# Replacements in an antibody Fv against a Streptomyces beta/gamma crystallin

Target, a beta/gamma crystallin from an unclassified Streptomyces: MALLILNRLHCNETTDGPGADDIYIKVGNERVWGEQEFGDEQERNIGVSRLFGSKVRVAVWEGDDAPSLDDRIGAFWVHSSQVGDGEQAEALTGDGSHYDLYYTVVAE

Starting Fv, with heavy (HC) and light (LC) chains each numbered sequentially: VH: QVQLQESGAGLVKPSETLSLTCGVAGGSMSNYYWSWIRQPPGKGLEWIGEILHDGKADYNPSLKSRVTISVDTSKSQFSLKLSSVTAADTAVYYCARSEIIGRRAEMTSYWGQGTLVTVSS VL: DIQMTQSPSILSASVGDRVTITCRASQSIDRQLAWYQQKPGKAPTLVIYDASTLQSGVPSRFSGTESGTEFTLTISSLQPDDFATYYCQQLFDYPETFGQGTKLEIK

All structures and changes in binding described here are computed predictions that no experiment has checked.

## Round 1: HC Y33N, D58W, R103T and LC D30Q

With HC Y33N, D58W and R103T plus LC D30Q, the variant ranks far worse than the starting design, which remains the template. In the template, HC Tyr33 and Asp58 hydrogen-bond to target Ser54, HC Arg103 forms a salt bridge with target Glu90, and LC Asp30 forms one with target Arg72. The variant cannot be placed reliably on the target, so the loss of these bonds is only a plausible cause.

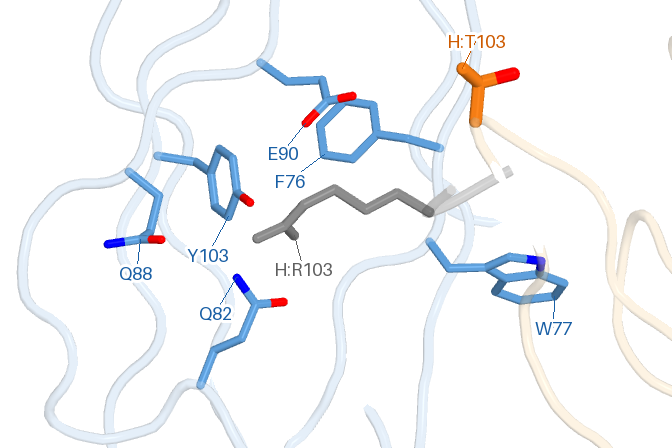
HC R103T is overlaid on the template's pose near target Trp77, Glu90 and Tyr103, with the old side chain gray, the new one orange and target residues blue. Dashes in these pictures mark polar contacts in a single prediction; the text goes by what most predictions agree on, which may be fewer bonds.

## Round 2: LC Q27N

LC Q27N ranks about the same as the template and is not kept. LC Gln27 hydrogen-bonds to target Asn29, which the shorter asparagine hardly reaches. That bond appears to contribute little.

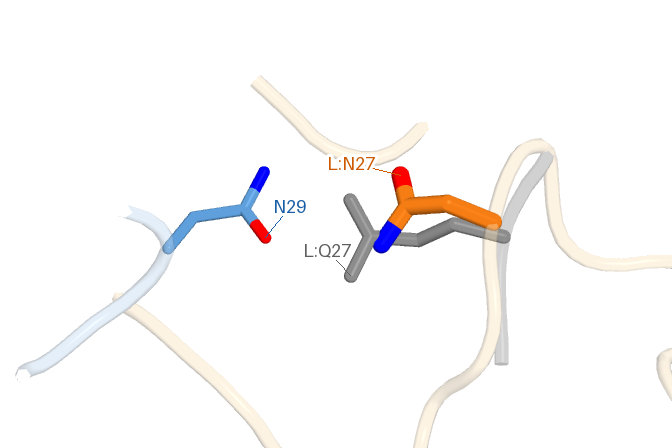
LC Q27N is shown beside target Asn29.

## Round 3: HC E50Q and LC D30R

Pairing HC E50Q with LC D30R leaves predicted binding essentially unchanged, and the template stays. HC position 50 trades a salt bridge with target Lys55 for a hydrogen bond to target Ser54. LC position 30 loses its salt bridge with target Arg72, but also sheds a like-charge approach to target Asp71 and now rests against target Gly74 and Ala75. Either the salt bridges are dispensable or the gains offset the losses.

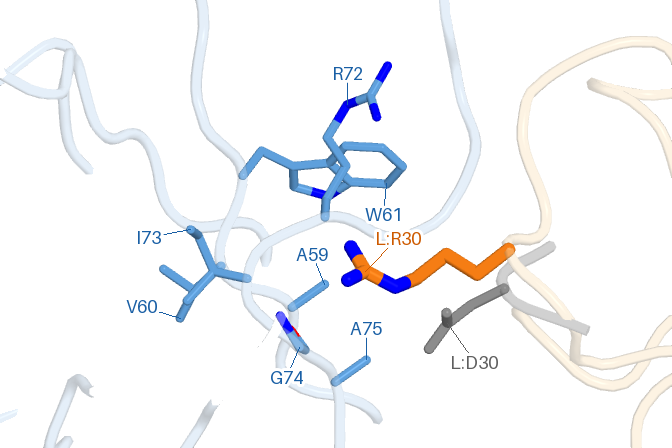
LC D30R is shown with target Trp61, Arg72, Gly74 and Ala75.

## Round 4: HC E50R

The HC E50R variant is predicted to bind far worse and is discarded. HC Glu50 pairs with target Lys55 in the template, while the arginine variant has no dependable pose. Since neutral glutamine is tolerated in round 3, the likely problem is a bulky positive side chain beside the lysine, more than the missing salt bridge.

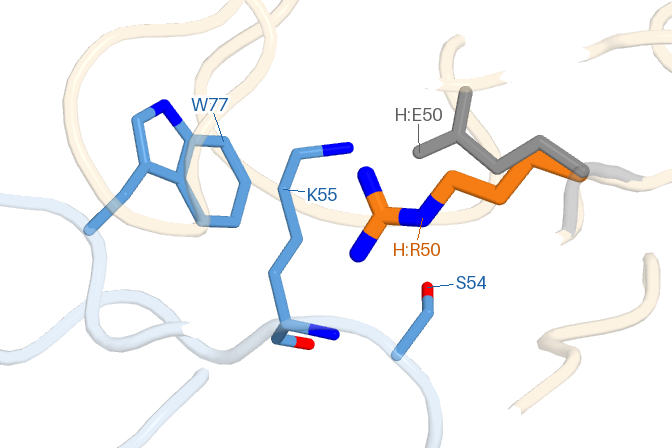
HC E50R is overlaid on the template's pose near target Ser54, Lys55 and Trp77.

## Round 5: HC E106R and LC F92S

Together, HC E106R and LC F92S rank far worse, and neither is kept. In the template, HC Glu106 forms a salt bridge with target Lys55, and LC Phe92 lies against target Arg57. The variant's placement is uncertain. Repulsion from the lysine and lost packing at the small serine are both possible causes.

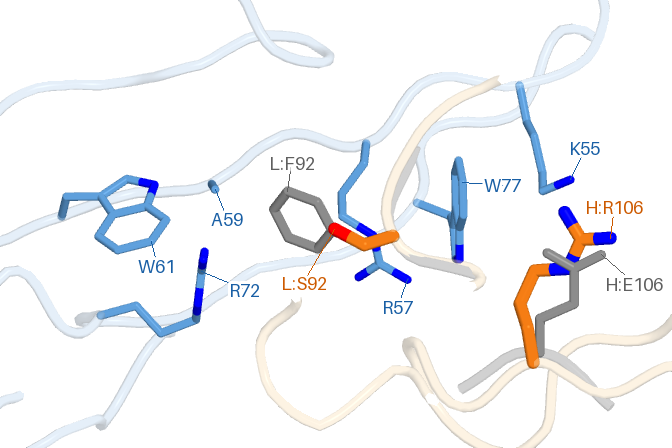
LC F92S and HC E106R are overlaid on the template's pose near target Lys55, Arg57 and Trp77.

## Round 6: HC L52G

HC L52G makes no clear difference to the ranking, so the template stands. HC Leu52, in CDR-H2, rests on target Ser81, whereas glycine only grazes target Ser54. The leucine's packing seems to matter little.

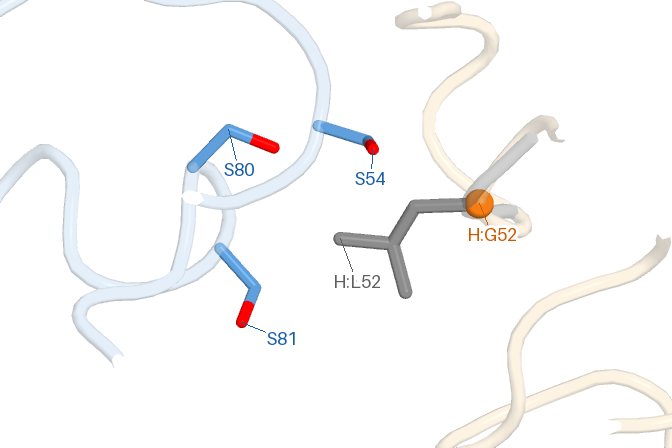
HC L52G is shown with target Ser54, Ser80 and Ser81.

## Round 7: HC E106L

The HC E106L variant is predicted to bind better and becomes the template. This CDR-H3 position gives up its salt bridge with target Lys55 and instead packs against that lysine and target Trp77. Leucine probably suits the nonpolar surface formed by the lysine's hydrocarbon stem and the indole ring, while HC Glu50 and LC Glu96 still balance the lysine's charge.

Other contacts shift too. LC Asp30 gains a salt bridge with target Arg57, and HC Tyr33 loses its hydrogen bond to the backbone of target Ser54.

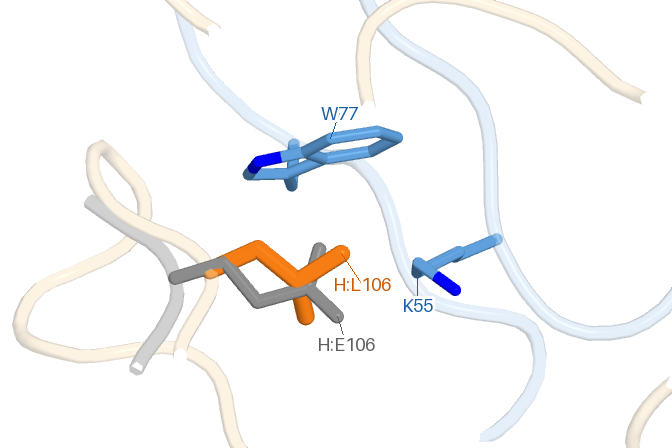
HC E106L is shown with target Lys55 and Trp77.

## Round 8: HC K56T and A105L

Adding HC K56T and A105L gives a design that ranks far worse and is dropped. HC Lys56 reaches target Met1 and Ser80, while the shorter threonine lies against target Gly53 and Ser54. HC position 105 makes no lasting target contact as either alanine or leucine. The lysine's reach may matter, but an indirect effect on CDR-H3 cannot be excluded.

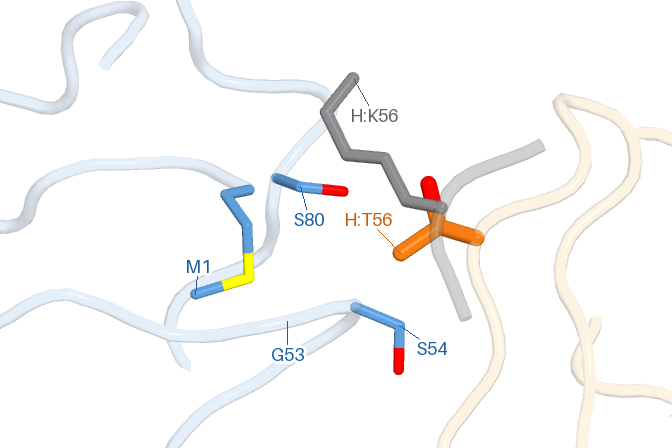
HC K56T is shown with target Met1, Gly53, Ser54 and Ser80.

## Round 9: HC Y33R, E50D, R104N and LC Y94L

The combination of HC Y33R, E50D and R104N with LC Y94L ranks far worse, leaving the template in place. HC Tyr33, HC Glu50 and LC Tyr94 surround target Ser54 and Lys55. HC Arg104 pairs with target Glu90 and bonds to the target backbone at Ala75 and Ala91. No reliable pose emerges for the variant, though new positive charge near target Lys55 and lost charge near target Glu90 could both contribute.

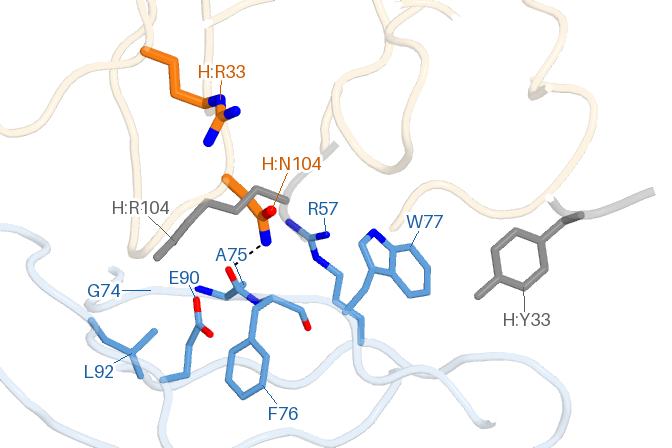
HC R104N and Y33R are shown with target Ala75, Phe76, Trp77 and Glu90.

## Round 10: HC E50Q and LC Y94H

With HC E50Q and LC Y94H, the Fv is predicted to bind far worse, and the template is retained. HC Glu50 and LC Tyr94 each make polar contacts with target Ser54 and Lys55, but the variant's contacts cannot be assigned with confidence. Because HC E50Q is tolerated in round 3, suspicion falls on the shorter histidine. However, the template now lacks HC Glu106, so removing another acid near target Lys55 may cost more than before.

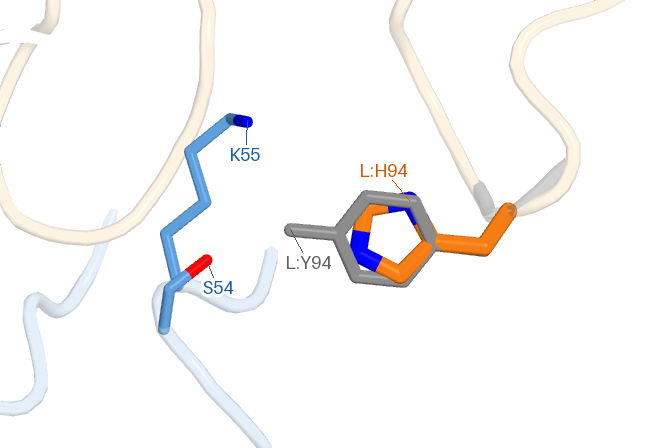
LC Y94H is overlaid on the template's pose near target Ser54 and Lys55.

## Round 11: HC Y33F and LC Q32E

HC Y33F with LC Q32E ranks better, and both replacements enter the template. HC Phe33 keeps the ring's packing against target Ser54 and Lys55 and also meets target His79. The tyrosine hydroxyl, no longer bonded to the target, appears expendable. LC Glu32 stays against target Arg57 and adds a salt bridge to it, supplying a complementary charge with little change in shape. Either replacement, or both, may account for the gain.

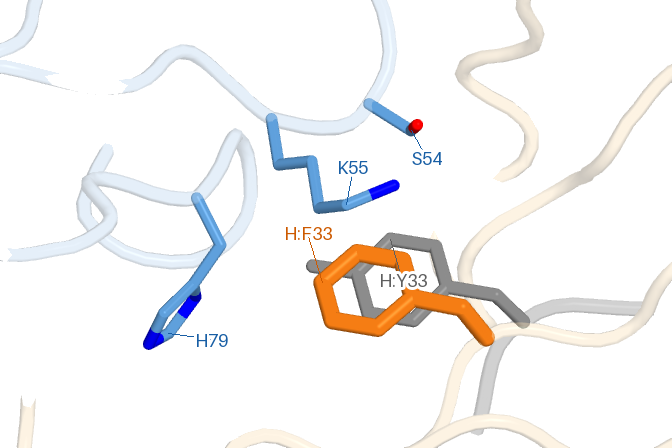
HC Y33F is shown with target Ser54, Lys55 and His79.

## Round 12: HC F33W, E50D, D58L and R104A

A variant carrying HC F33W, E50D, D58L and R104A ranks far worse and is set aside. In the template, HC Phe33, Glu50 and Asp58 all contact target Ser54, and HC Arg104 lies along target Ala75. The variant's pose is unresolved. A larger ring, a shorter acid and a nonpolar leucine may disturb the fit around the serine, while alanine lacks the arginine's reach.

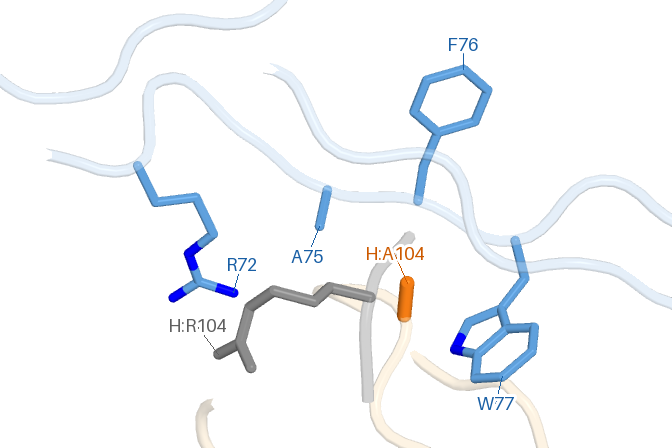
HC R104A is overlaid on the template's pose near target Ala75, Phe76 and Trp77.

## Round 13: HC M107R

On its own, HC M107R ranks about level with the template and is not adopted. Neither methionine nor arginine stays in contact with the target at this CDR-H3 position, which is consistent with the neutral result.

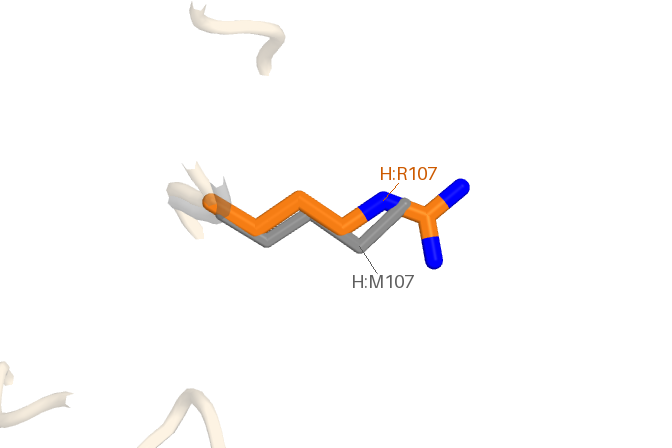
HC M107R is shown with no target residue close enough to draw.

## Round 14: HC I101P, A105I, M107R and LC F92L

Combining HC I101P, A105I and M107R with LC F92L yields a design that is predicted to bind better and becomes the template. LC Leu92 packs against target Asn29 and Arg57, as phenylalanine does, and none of the replaced HC positions engages the target steadily before or after.

Nearby, HC Arg103 gains packing against target His79. HC Arg104 moves its packing from target Ala75 to Phe76 and Glu90, and loses a backbone hydrogen bond to target Trp77. Proline and branched isoleucine may reshape CDR-H3, but no single replacement can be credited.

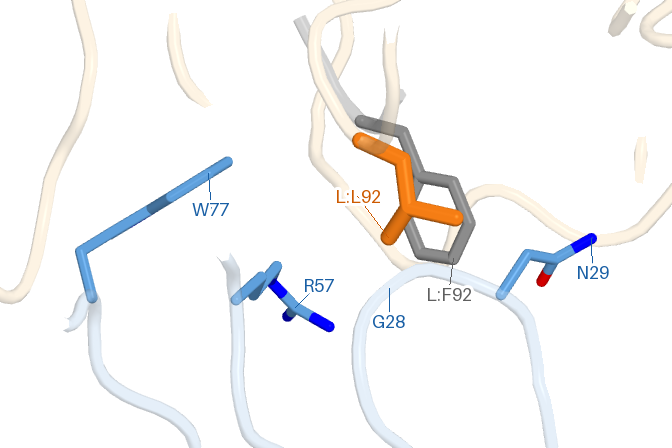
LC F92L is shown with target Gly28, Asn29, Arg57 and Trp77.

## Round 15: HC N31S, D54Y, R104K and L106W

HC N31S, D54Y, R104K and L106W together rank far worse and are not kept. HC Ser31 loses a marginal contact with target Ser81, and HC Tyr54 keeps a hydrogen bond to target Ser80 but loses the one to the Ser81 backbone. HC Lys104 retains the salt bridge with target Glu90, yet lacks arginine's packing on target Phe76 and its bond to the Ala91 backbone. HC Trp106 touches the same residues as leucine. Preserving the charge at HC position 104 may not be enough, although the effects cannot be separated.

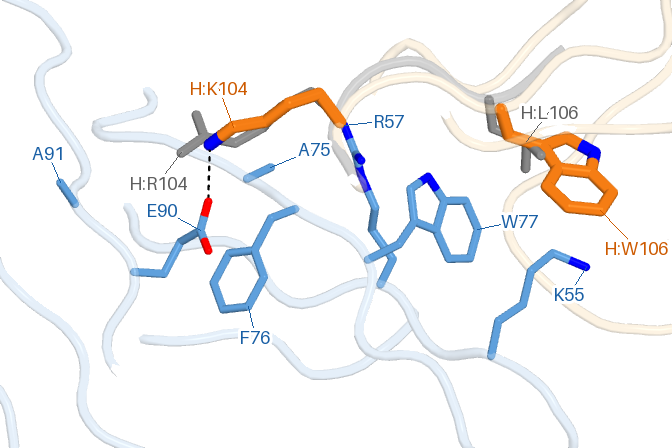
HC R104K and L106W are shown with target Lys55, Phe76, Trp77, Glu90 and Ala91.

## The final design

The best design is the round 14 template, which ranks far better than the start and has a confidently predicted interface. It carries HC Y33F, I101P, A105I, E106L and M107R, with LC Q32E and F92L.

Final sequence: VH: QVQLQESGAGLVKPSETLSLTCGVAGGSMSNYFWSWIRQPPGKGLEWIGEILHDGKADYNPSLKSRVTISVDTSKSQFSLKLSSVTAADTAVYYCARSEIPGRRILRTSYWGQGTLVTVSS VL: DIQMTQSPSILSASVGDRVTITCRASQSIDRELAWYQQKPGKAPTLVIYDASTLQSGVPSRFSGTESGTEFTLTISSLQPDDFATYYCQQLLDYPETFGQGTKLEIK

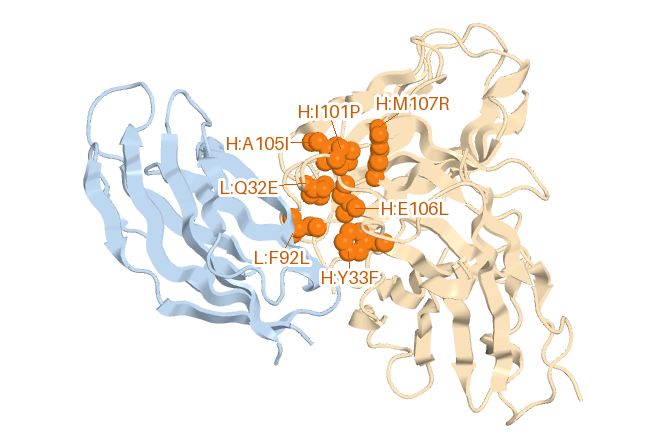
The final complex is shown with the target pale blue, the binder pale orange and side chains that differ from the start as orange spheres.

## What the target favors in a binder

The predictions favor acidic partners combined with nonpolar packing around target Lys55 and Arg57. HC Glu50 and LC Glu96 pair with the lysine, while HC Phe33, Ile100 and Leu106 pack against it. Of these, HC Leu106 has the clearest support, since it improves the ranking alone. Target Arg57 takes LC Asp30, Glu32 and Leu92.

Elsewhere, the favored design keeps hydrogen-bonding aspartates at HC positions 54 and 58, a long lysine at HC 56, and arginines at HC 103 and 104, which meet target Trp77 and Glu90 respectively. LC position 27 and HC positions 52 and 107 appear tolerant.

The main thing to avoid is positive charge near target Lys55. Replacing HC Arg104, HC Asp58 or LC Tyr94 also accompanies far worse predicted binding each time, although that evidence comes only from combined replacements.